# Shaping a nanobody against an MgtE domain protein from Nonomuraea glycinis

The target is a protein from Nonomuraea glycinis annotated as containing a magnesium transporter MgtE intracellular domain, and the sequence used here may represent just one domain of it. The site lies on short helices rich in alanine and leucine, together with the adjoining loops. The binder is a nanobody (VHH). All structures and effects on binding described here come from computation, and none has been measured.

Target sequence: MLLAHRRDLSPEIRDALADDPDAKVVKSIAPHPGLSEAQLRAMVTRHGARVLAKVAVNPDATAQLLQDLALHRPPVQTRRCRSA

Starting nanobody: EVQLQASGGGLVQAGGSLRLSCAASRSISSFVLMGWYRQAPGKQRELVASIFNGGRLEYPDSVKGRFAISRDNAENTVYLQMNSLKPEDTAVYYCNTLDYDLRLFWGQGTQVTVSS

Predicted starting complex, target first:
């Protein structure tokens, strides 16, 4: 099997990796084709910032999905870039 | 912090063309997604074009074939070419960007008015 066939993961294995409690595992699967919008949202809900960059580059992610995820991020309660 | 400056709006007759520009204060290659939205009076803001960092494009059916988004990384600018304009395209047009942390930045709007 060629290296290029890593995208041929069975749907069952892909789905199991997408639901893994380990963020490193989820990061590796998040950019794979075939994940549903619900799966991508669940990854972000569960793992937060750790998976955002990998979800953002998923080939099936739409602008609407990423916009929605951006609008519903938990707020970061550090300083607002600068002192207030 | 990202500042976005949208420009290029104006008054145009139906069937005409306009090109909008959105200049960013940072390298646009650092954003996962750049987009144009519009809002007409009494309506919700709606997506009219988007470009992903890898070059993938999205358009809603209402503008597909008439609008084209593009970018110039050297100038840190995103463009919206609007052709075959209709009165229903009249709106304030906004550009935005998302970074890889999904932080959302909006520019100020530029008015586009299409007369019949």
């Amino acid at each position: 099997m060629l290296l290029a066939h890593r995208r041929d993961l069975s749907p069952e294995i892909r789905d199991a990796l997408a639901d893994d409690p380990d963020a490193k595992v989820v990061k590796s699967i998040a950019p794979h084709p075939g994940l549903s919008e619900a799966q991508l949202r669940a990854m972000v809900t569960r793992h937060g910032a750790r998976v955002l960059a990998k979800v953002a580059v998923n080939p099936d992610a739409t602008a609407q999905l990423l916009q929605d995820l951006a609008l519903h991020r938990p707020p970061v309660q550090t300083r607002r870039c600068r002192s207030a | 912090e990202v500042q976005l400056q949208a420009s290029g709006g104006g008054l145009v007759q139906a069937g005409g063309s306009l090109r909008l520009s959105c200049a960013a204060s940072r390298s646009i290659s650092s954003f996962v997604l750049m987009g144009w939205y519009r809002q007409a009076p009494g309506k919700q803001r709606e997506l009219v074009a988007s470009i992903f960092n890898g070059g993938r494009l999205e358009y809603p059916d209402s503008v597909k074939g008439r609008f084209a988004i593009s970018r110039d990384n050297a100038e840190n600018t995103v463009y919206l070419q609007m052709n075959s304009l209709k009165p229903e395209d009249t709106a304030v047009y906004y550009c935005n960007t998302l970074d890889y942390d999904l932080r959302l930045f909006w520019g100020q709007g530029t008015q586009v008015t299409v007369s019949s």

Residues are numbered sequentially along each chain, not by an antibody numbering scheme.

In the starting model, the nanobody's CDR1 places V32 against target A56 and L33 against target A63. In CDR2, F52 lies over target T62 and A63, while R56 and E58 form hydrogen bonds to the target backbone. Framework Y37 and CDR3 residue N96 both hydrogen-bond to target Q67, and CDR3 adds nonpolar contacts through L98, Y100, L102 and L104.

Each mutant is made from the current lead, the best design up to that point, and is compared with it. Replacements always refer to the nanobody.

## 1. L104Q

In the starting design, L104 of CDR3 rests against target Q67. Exchanging it for glutamine is predicted to strengthen binding, and the mutant becomes the current lead.

Q104 lies against target A70 instead. Elsewhere, nanobody L98 gains contact with target Q67 and A70, and nanobody R56 adds a hydrogen bond to the backbone of target P59. Since the glutamine shows no hydrogen bond of its own to the target, the benefit may come from the way neighboring residues settle.

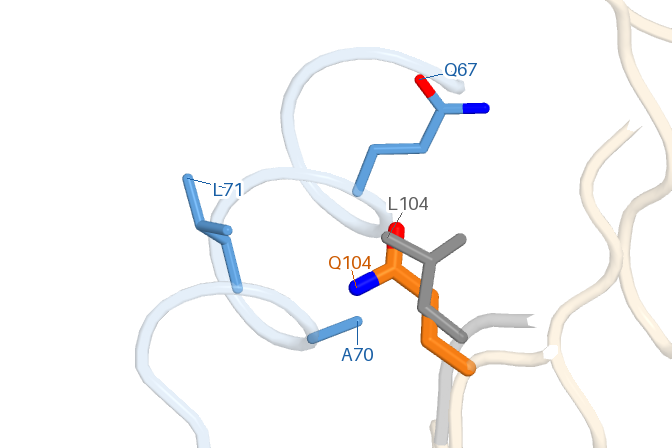
L104Q beside target Q67, A70 and L71, with the old side chain in gray, the new one in orange and target residues in blue. The close-ups each come from a single predicted structure, whose polar contacts are dashed; the text goes by what most predictions agree on, which may be fewer bonds.

## 2. L102E

In the current lead, L102 of CDR3 touches target A56, L69 and A70. Glutamate in its place is predicted to weaken binding sharply, and the lead is unchanged.

The mutant has no reliable modelled pose, so its contacts cannot be read. A plausible cost is that of pressing a carboxylate, which is strongly hydrated, against a nonpolar patch.

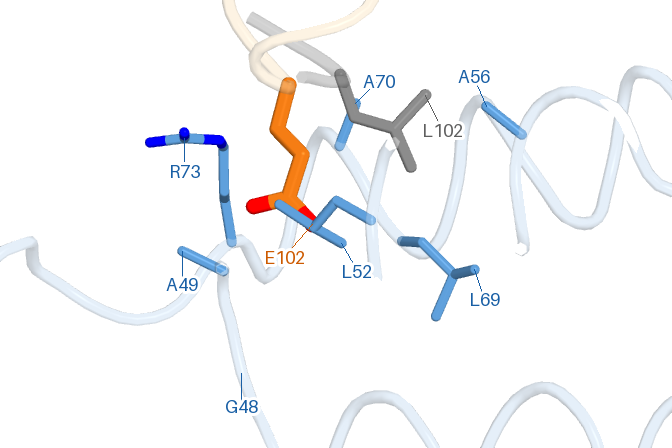
L102E laid onto the earlier design's pose, near target A49, L52, A56, L69, A70 and R73.

## 3. L102N

The same leucine, with its contacts to target A56, L69 and A70, now gives way to asparagine. A large loss of binding is predicted, and the replacement is not kept.

Again the nanobody cannot be placed with confidence. Asparagine is uncharged, so charge alone cannot account for both results. With the loop as it stands in this lead, the nonpolar contact of leucine appears hard to give up.

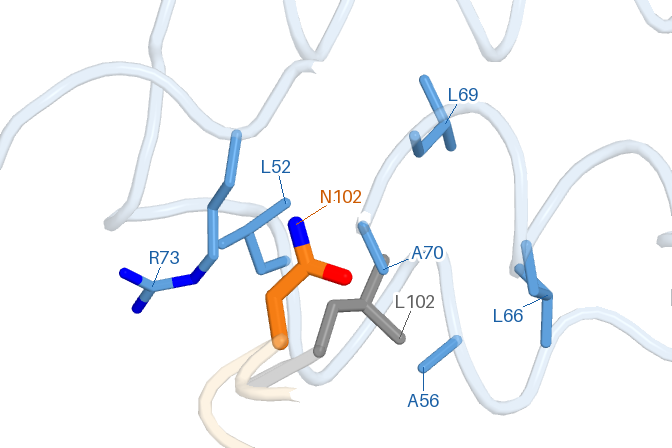
L102N superimposed on the earlier design's pose, with target L52, A56, L66, L69, A70 and R73.

## 4. L102W

Tryptophan offers a much larger, mostly nonpolar side chain in place of the L102 that meets target A56, L69 and A70. This mutant is predicted to weaken binding greatly, so leucine stays.

No dependable pose emerges. Hydrophobicity does not seem to be sufficient here, and the rigid indole may be too bulky for the space between the loop and the target helices.

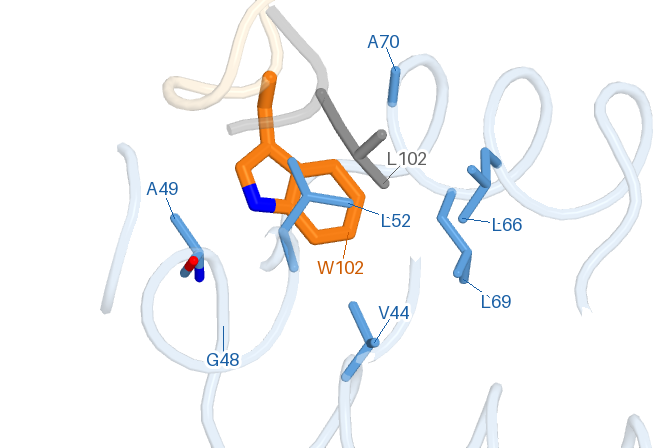
L102W with target residues including A49, L52, L66, L69 and A70.

## 5. F52Y

F52 of CDR2 covers target T62, A63 and L66, and tyrosine adds a hydroxyl to its ring. The replacement is predicted to weaken binding and is set aside.

Y52 hydrogen-bonds to the backbone of target A61 and A63 and still touches T62. However, the ring no longer packs against A63 or L66, and nanobody E58 also loses its packing against A63. The new bonds probably fail to repay the lost nonpolar contact and the cost of stripping water from the hydroxyl.

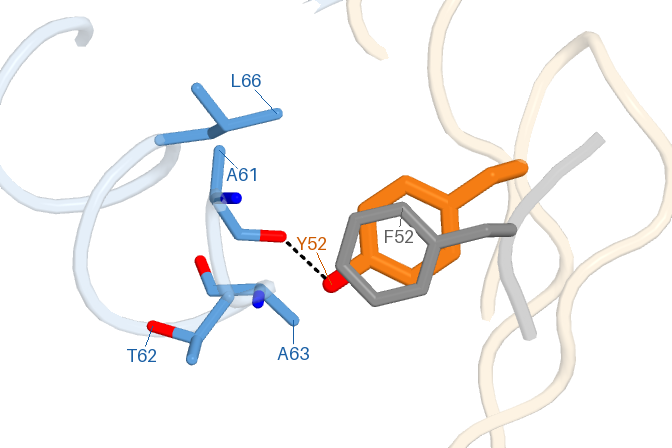
F52Y next to target A61, T62, A63 and L66.

## 6. D99T/L102N/Q104V

This mutant changes three CDR3 residues at once. In the current lead, D99 has no persistent contact with the target, L102 touches target A56, L69 and A70, and Q104 touches A70. Together the replacements are predicted to strengthen binding, and all three pass into the new lead.

T99 only grazes target L52, N102 lies against A49 and L52, and V104 reaches L71. Nanobody V32 moves from target A56 to L52, and nanobody L98 gives up Q67 and A70. Nanobody R56 gains hydrogen bonds to the backbone of target A56 and N58.

No single replacement can be given the credit. Notably, L102N was strongly unfavorable alone in mutant 3, yet is accommodated here. Its companions probably let the loop sit differently, so that position 102 faces different surroundings.

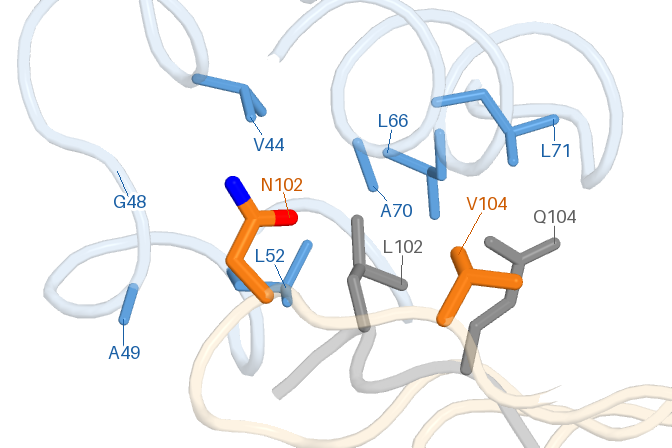
The L102N and Q104V replacements, with target residues including A49, L52, A70 and L71.

## 7. D101S

D101 of CDR3 now makes only a glancing contact with target A49. With serine here the model predicts stronger binding, and this mutant takes over as the current lead.

S101 brushes A49 just as lightly, so the contacts do not explain the gain. Removing a charge near a nonpolar surface could help, or serine may better suit the shape of the loop.

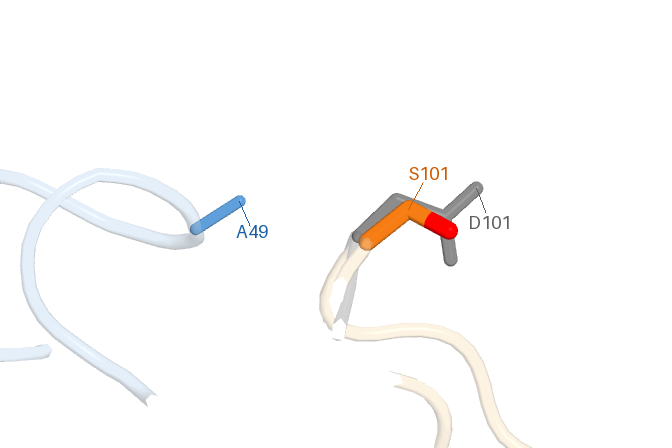
D101S alongside target A49.

## 8. S50L

S50 of CDR2 scarcely reaches target A63. Enlarging it to leucine is predicted to weaken binding severely, and the lead keeps its serine.

L50 does find a contact, with target A70, but the nanobody is now docked in a different pose. The likely reading is that the original arrangement has no room for leucine. A lightly touching residue does not necessarily mark a cavity waiting to be filled.

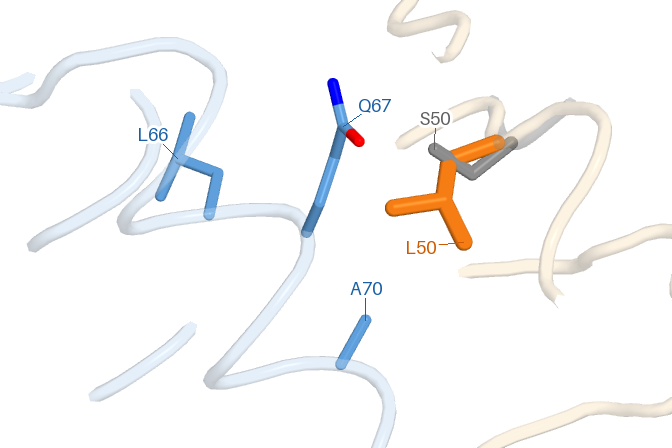
S50L with the old binder laid onto the new pose, showing target L66, Q67 and A70.

## 9. L33F

L33 of CDR1 sits against target A63 and Q67. Predicted binding falls steeply when it becomes phenylalanine, and the mutant is dropped.

F33 touches A63 and L66, and the pose shifts. Nanobody V32 loses target L52, while nanobody R56 loses its hydrogen bonds to the backbone of target A56 and N58. The larger ring seems to lever the nanobody out of position, disturbing contacts beyond its own.

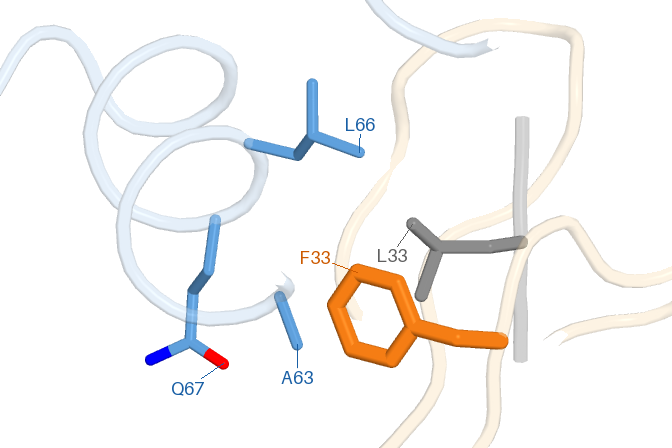
L33F against target A63, L66 and Q67.

## 10. S101L

S101, which just skims target A49, is replaced by leucine. The prediction is much weaker binding, so serine is retained.

The model finds no convincing pose for this mutant. Although leucine might look like a good partner for an alanine, this position may lack the space for it, or may need a polar residue that can remain in water.

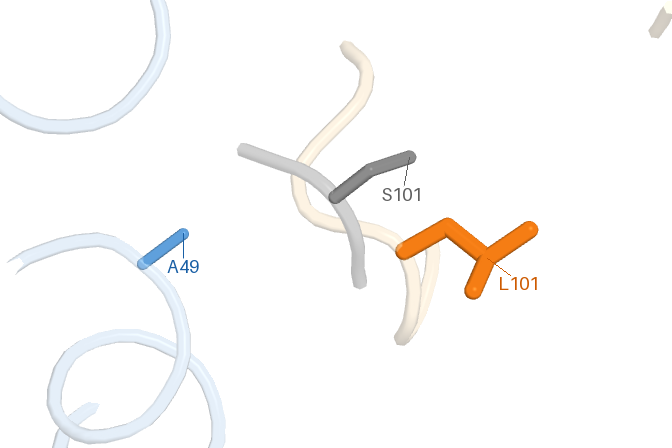
S101L near target A49.

## 11. F52M

In the current lead, F52 lies on target A56 and A63. Methionine, nonpolar but flexible, is predicted to weaken binding, and the lead stands.

M52 holds on to A56 but not A63. Nanobody E58 also loses its packing on target T62, and nanobody L98 its contact with target L52. Taken with F52Y, this suggests that the site favors a flat, rigid, wholly nonpolar ring, since both alternatives give up packing on A63.

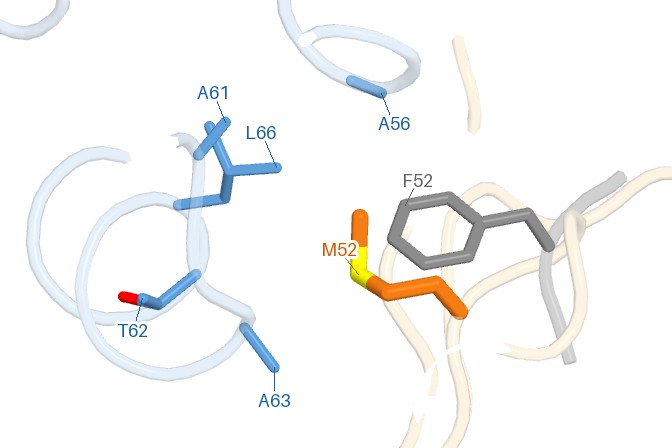
F52M with target A56, A61, T62, A63 and L66.

## 12. N102L

N102 rests on target A49 and L52, and this mutant restores the starting leucine. The reversion is predicted to weaken binding, so asparagine remains.

L102 spreads over target V44, G48, A49, L52, A70 and R73, but nanobody L98 loses its contact with target L52. The leucine may be crowding its neighbor out, in which case broader contact at one position costs fit at another. The preference seen in mutant 3 is thus reversed, which suggests that the best residue at 102 depends on the rest of CDR3.

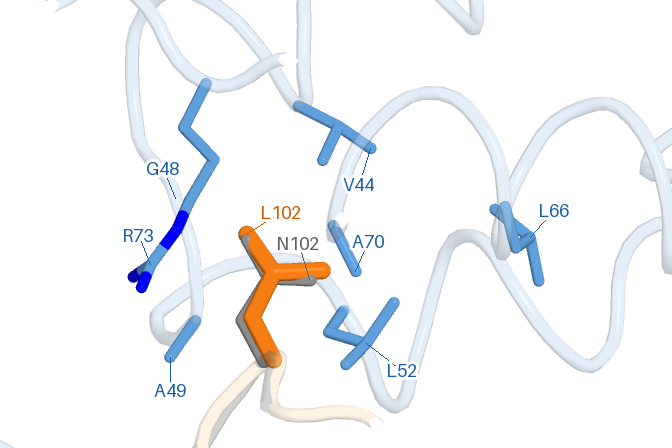
N102L among target V44, G48, A49, L52, L66, A70 and R73.

## 13. R56L/E58D/N96S

Three polar residues change together. R56 of CDR2 hydrogen-bonds to the backbone of target A56, N58, P59 and A61 and leans on P59. Nanobody E58 touches target T62 and bonds to the backbone of A63, while N96 of CDR3 bonds to target Q67. The combination is predicted to weaken binding drastically, and none of it is carried forward.

There is no trustworthy pose to inspect. Leucine cannot form side-chain hydrogen bonds, and aspartate and serine may be too short to reach the old partners. This mutant cannot show how the loss divides among the three.

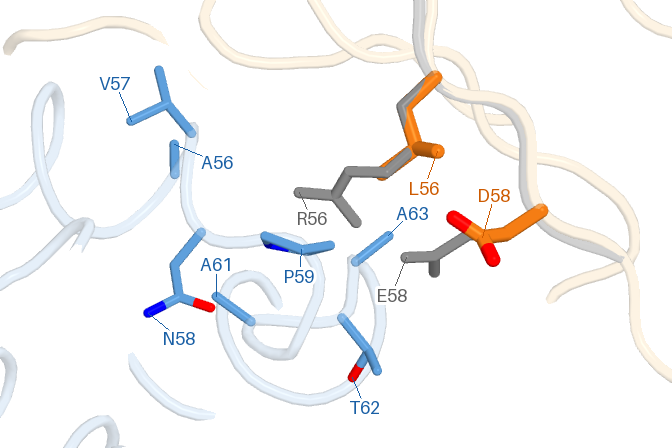
R56L and E58D laid onto the earlier design's pose, with target A56, V57, N58, P59, A61, T62 and A63.

## 14. R56E

Here R56 alone is replaced, putting glutamate where arginine bonds to the backbone of target A56, N58, P59 and A61. A major weakening of binding is predicted, and the lead keeps arginine.

The nanobody again lacks a well-defined pose. Arginine can donate hydrogen bonds to a cluster of backbone carbonyls, such as those exposed where a helix ends, whereas glutamate cannot donate and would be repelled. The loss of this donor could also account for mutant 13.

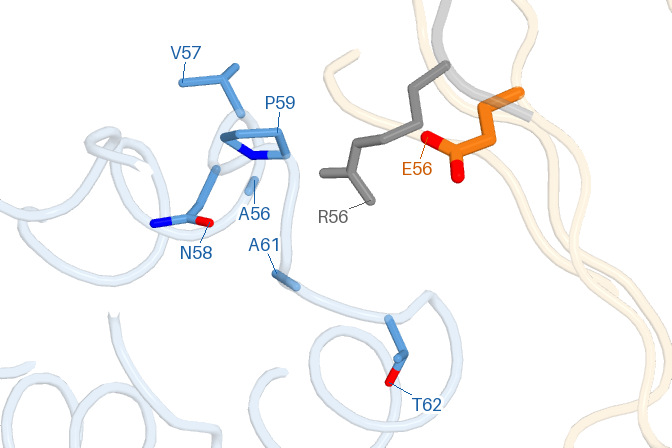
R56E facing target A56, V57, N58, P59, A61 and T62.

## 15. V104L

V104 of CDR3 touches target L71. Returning to the starting leucine is predicted to weaken binding, and valine is kept.

L104 touches Q67 and A70 as well as L71, and nanobody E58 gains packing on target A63. These added contacts do not explain the loss. Leucine has now fared worse than both glutamine and valine, in different backgrounds, so its shape may suit this end of the loop poorly.

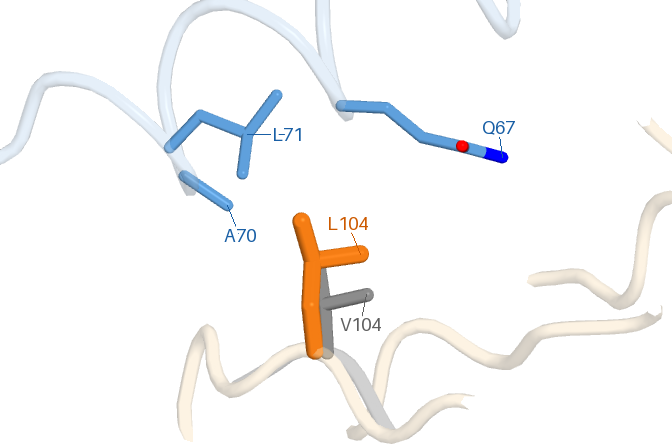
V104L beside target Q67, A70 and L71.

## 16. S101I

Isoleucine replaces S101, whose contact with target A49 is marginal. The mutant is predicted to weaken binding by a wide margin and is not adopted.

As with leucine, no pose can be assigned with confidence. Both bulky nonpolar residues fare far worse than serine, and aspartate also trails it, which points to a preference for a small, neutral, polar side chain.

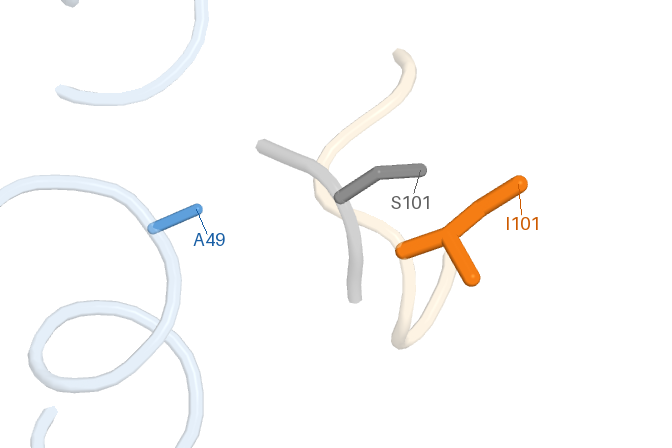
S101I next to target A49.

## The resulting design

The best design overall is mutant 7, which differs from the start by D99T/D101S/L102N/L104V, all in CDR3. It is predicted to bind far more strongly than the starting nanobody, and its interface is modelled with confidence.

Final nanobody: EVQLQASGGGLVQAGGSLRLSCAASRSISSFVLMGWYRQAPGKQRELVASIFNGGRLEYPDSVKGRFAISRDNAENTVYLQMNSLKPEDTAVYYCNTLTYSNRVFWGQGTQVTVSS

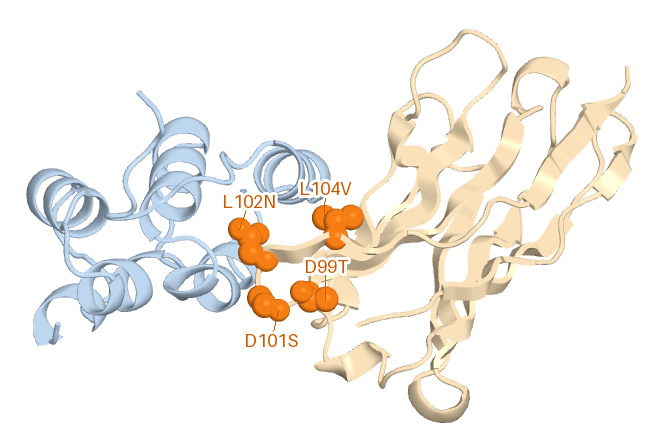
The whole final complex, with the target in pale blue, the nanobody in pale orange and the side chains that differ from the start as orange spheres.

## What this target asks of a binder

The predictions favor a close nonpolar fit to the target helices, anchored by hydrogen bonds to exposed backbone. The clearest polar requirement is arginine at nanobody position 56, bonding to the backbone of target A56, N58, P59 and A61. Nanobody E58 and N96 add bonds to the A63 backbone and to Q67, although neither was varied alone.

For packing, the predictions favor phenylalanine at 52, over target A56 and A63, and leucine at 33, against A63 and Q67. Nanobody V32, L47, L98 and Y100 complete the modelled surface but were not varied. In CDR3, compact residues are favored: serine at 101, valine at 104 against target L71, and asparagine at 102 against A49 and L52. That asparagine is favored only in the loop that also carries T99 and V104.

The predictions argue against added bulk at 33, 50 and 101, glutamate at 56, tyrosine or methionine at 52, and leucine at 102 or 104 in the final loop. Glutamate and tryptophan at 102 are also disfavored in the earlier loop where they were tried. On this surface, extra contacts are not expected to help unless they preserve the pose and the fit of neighboring residues.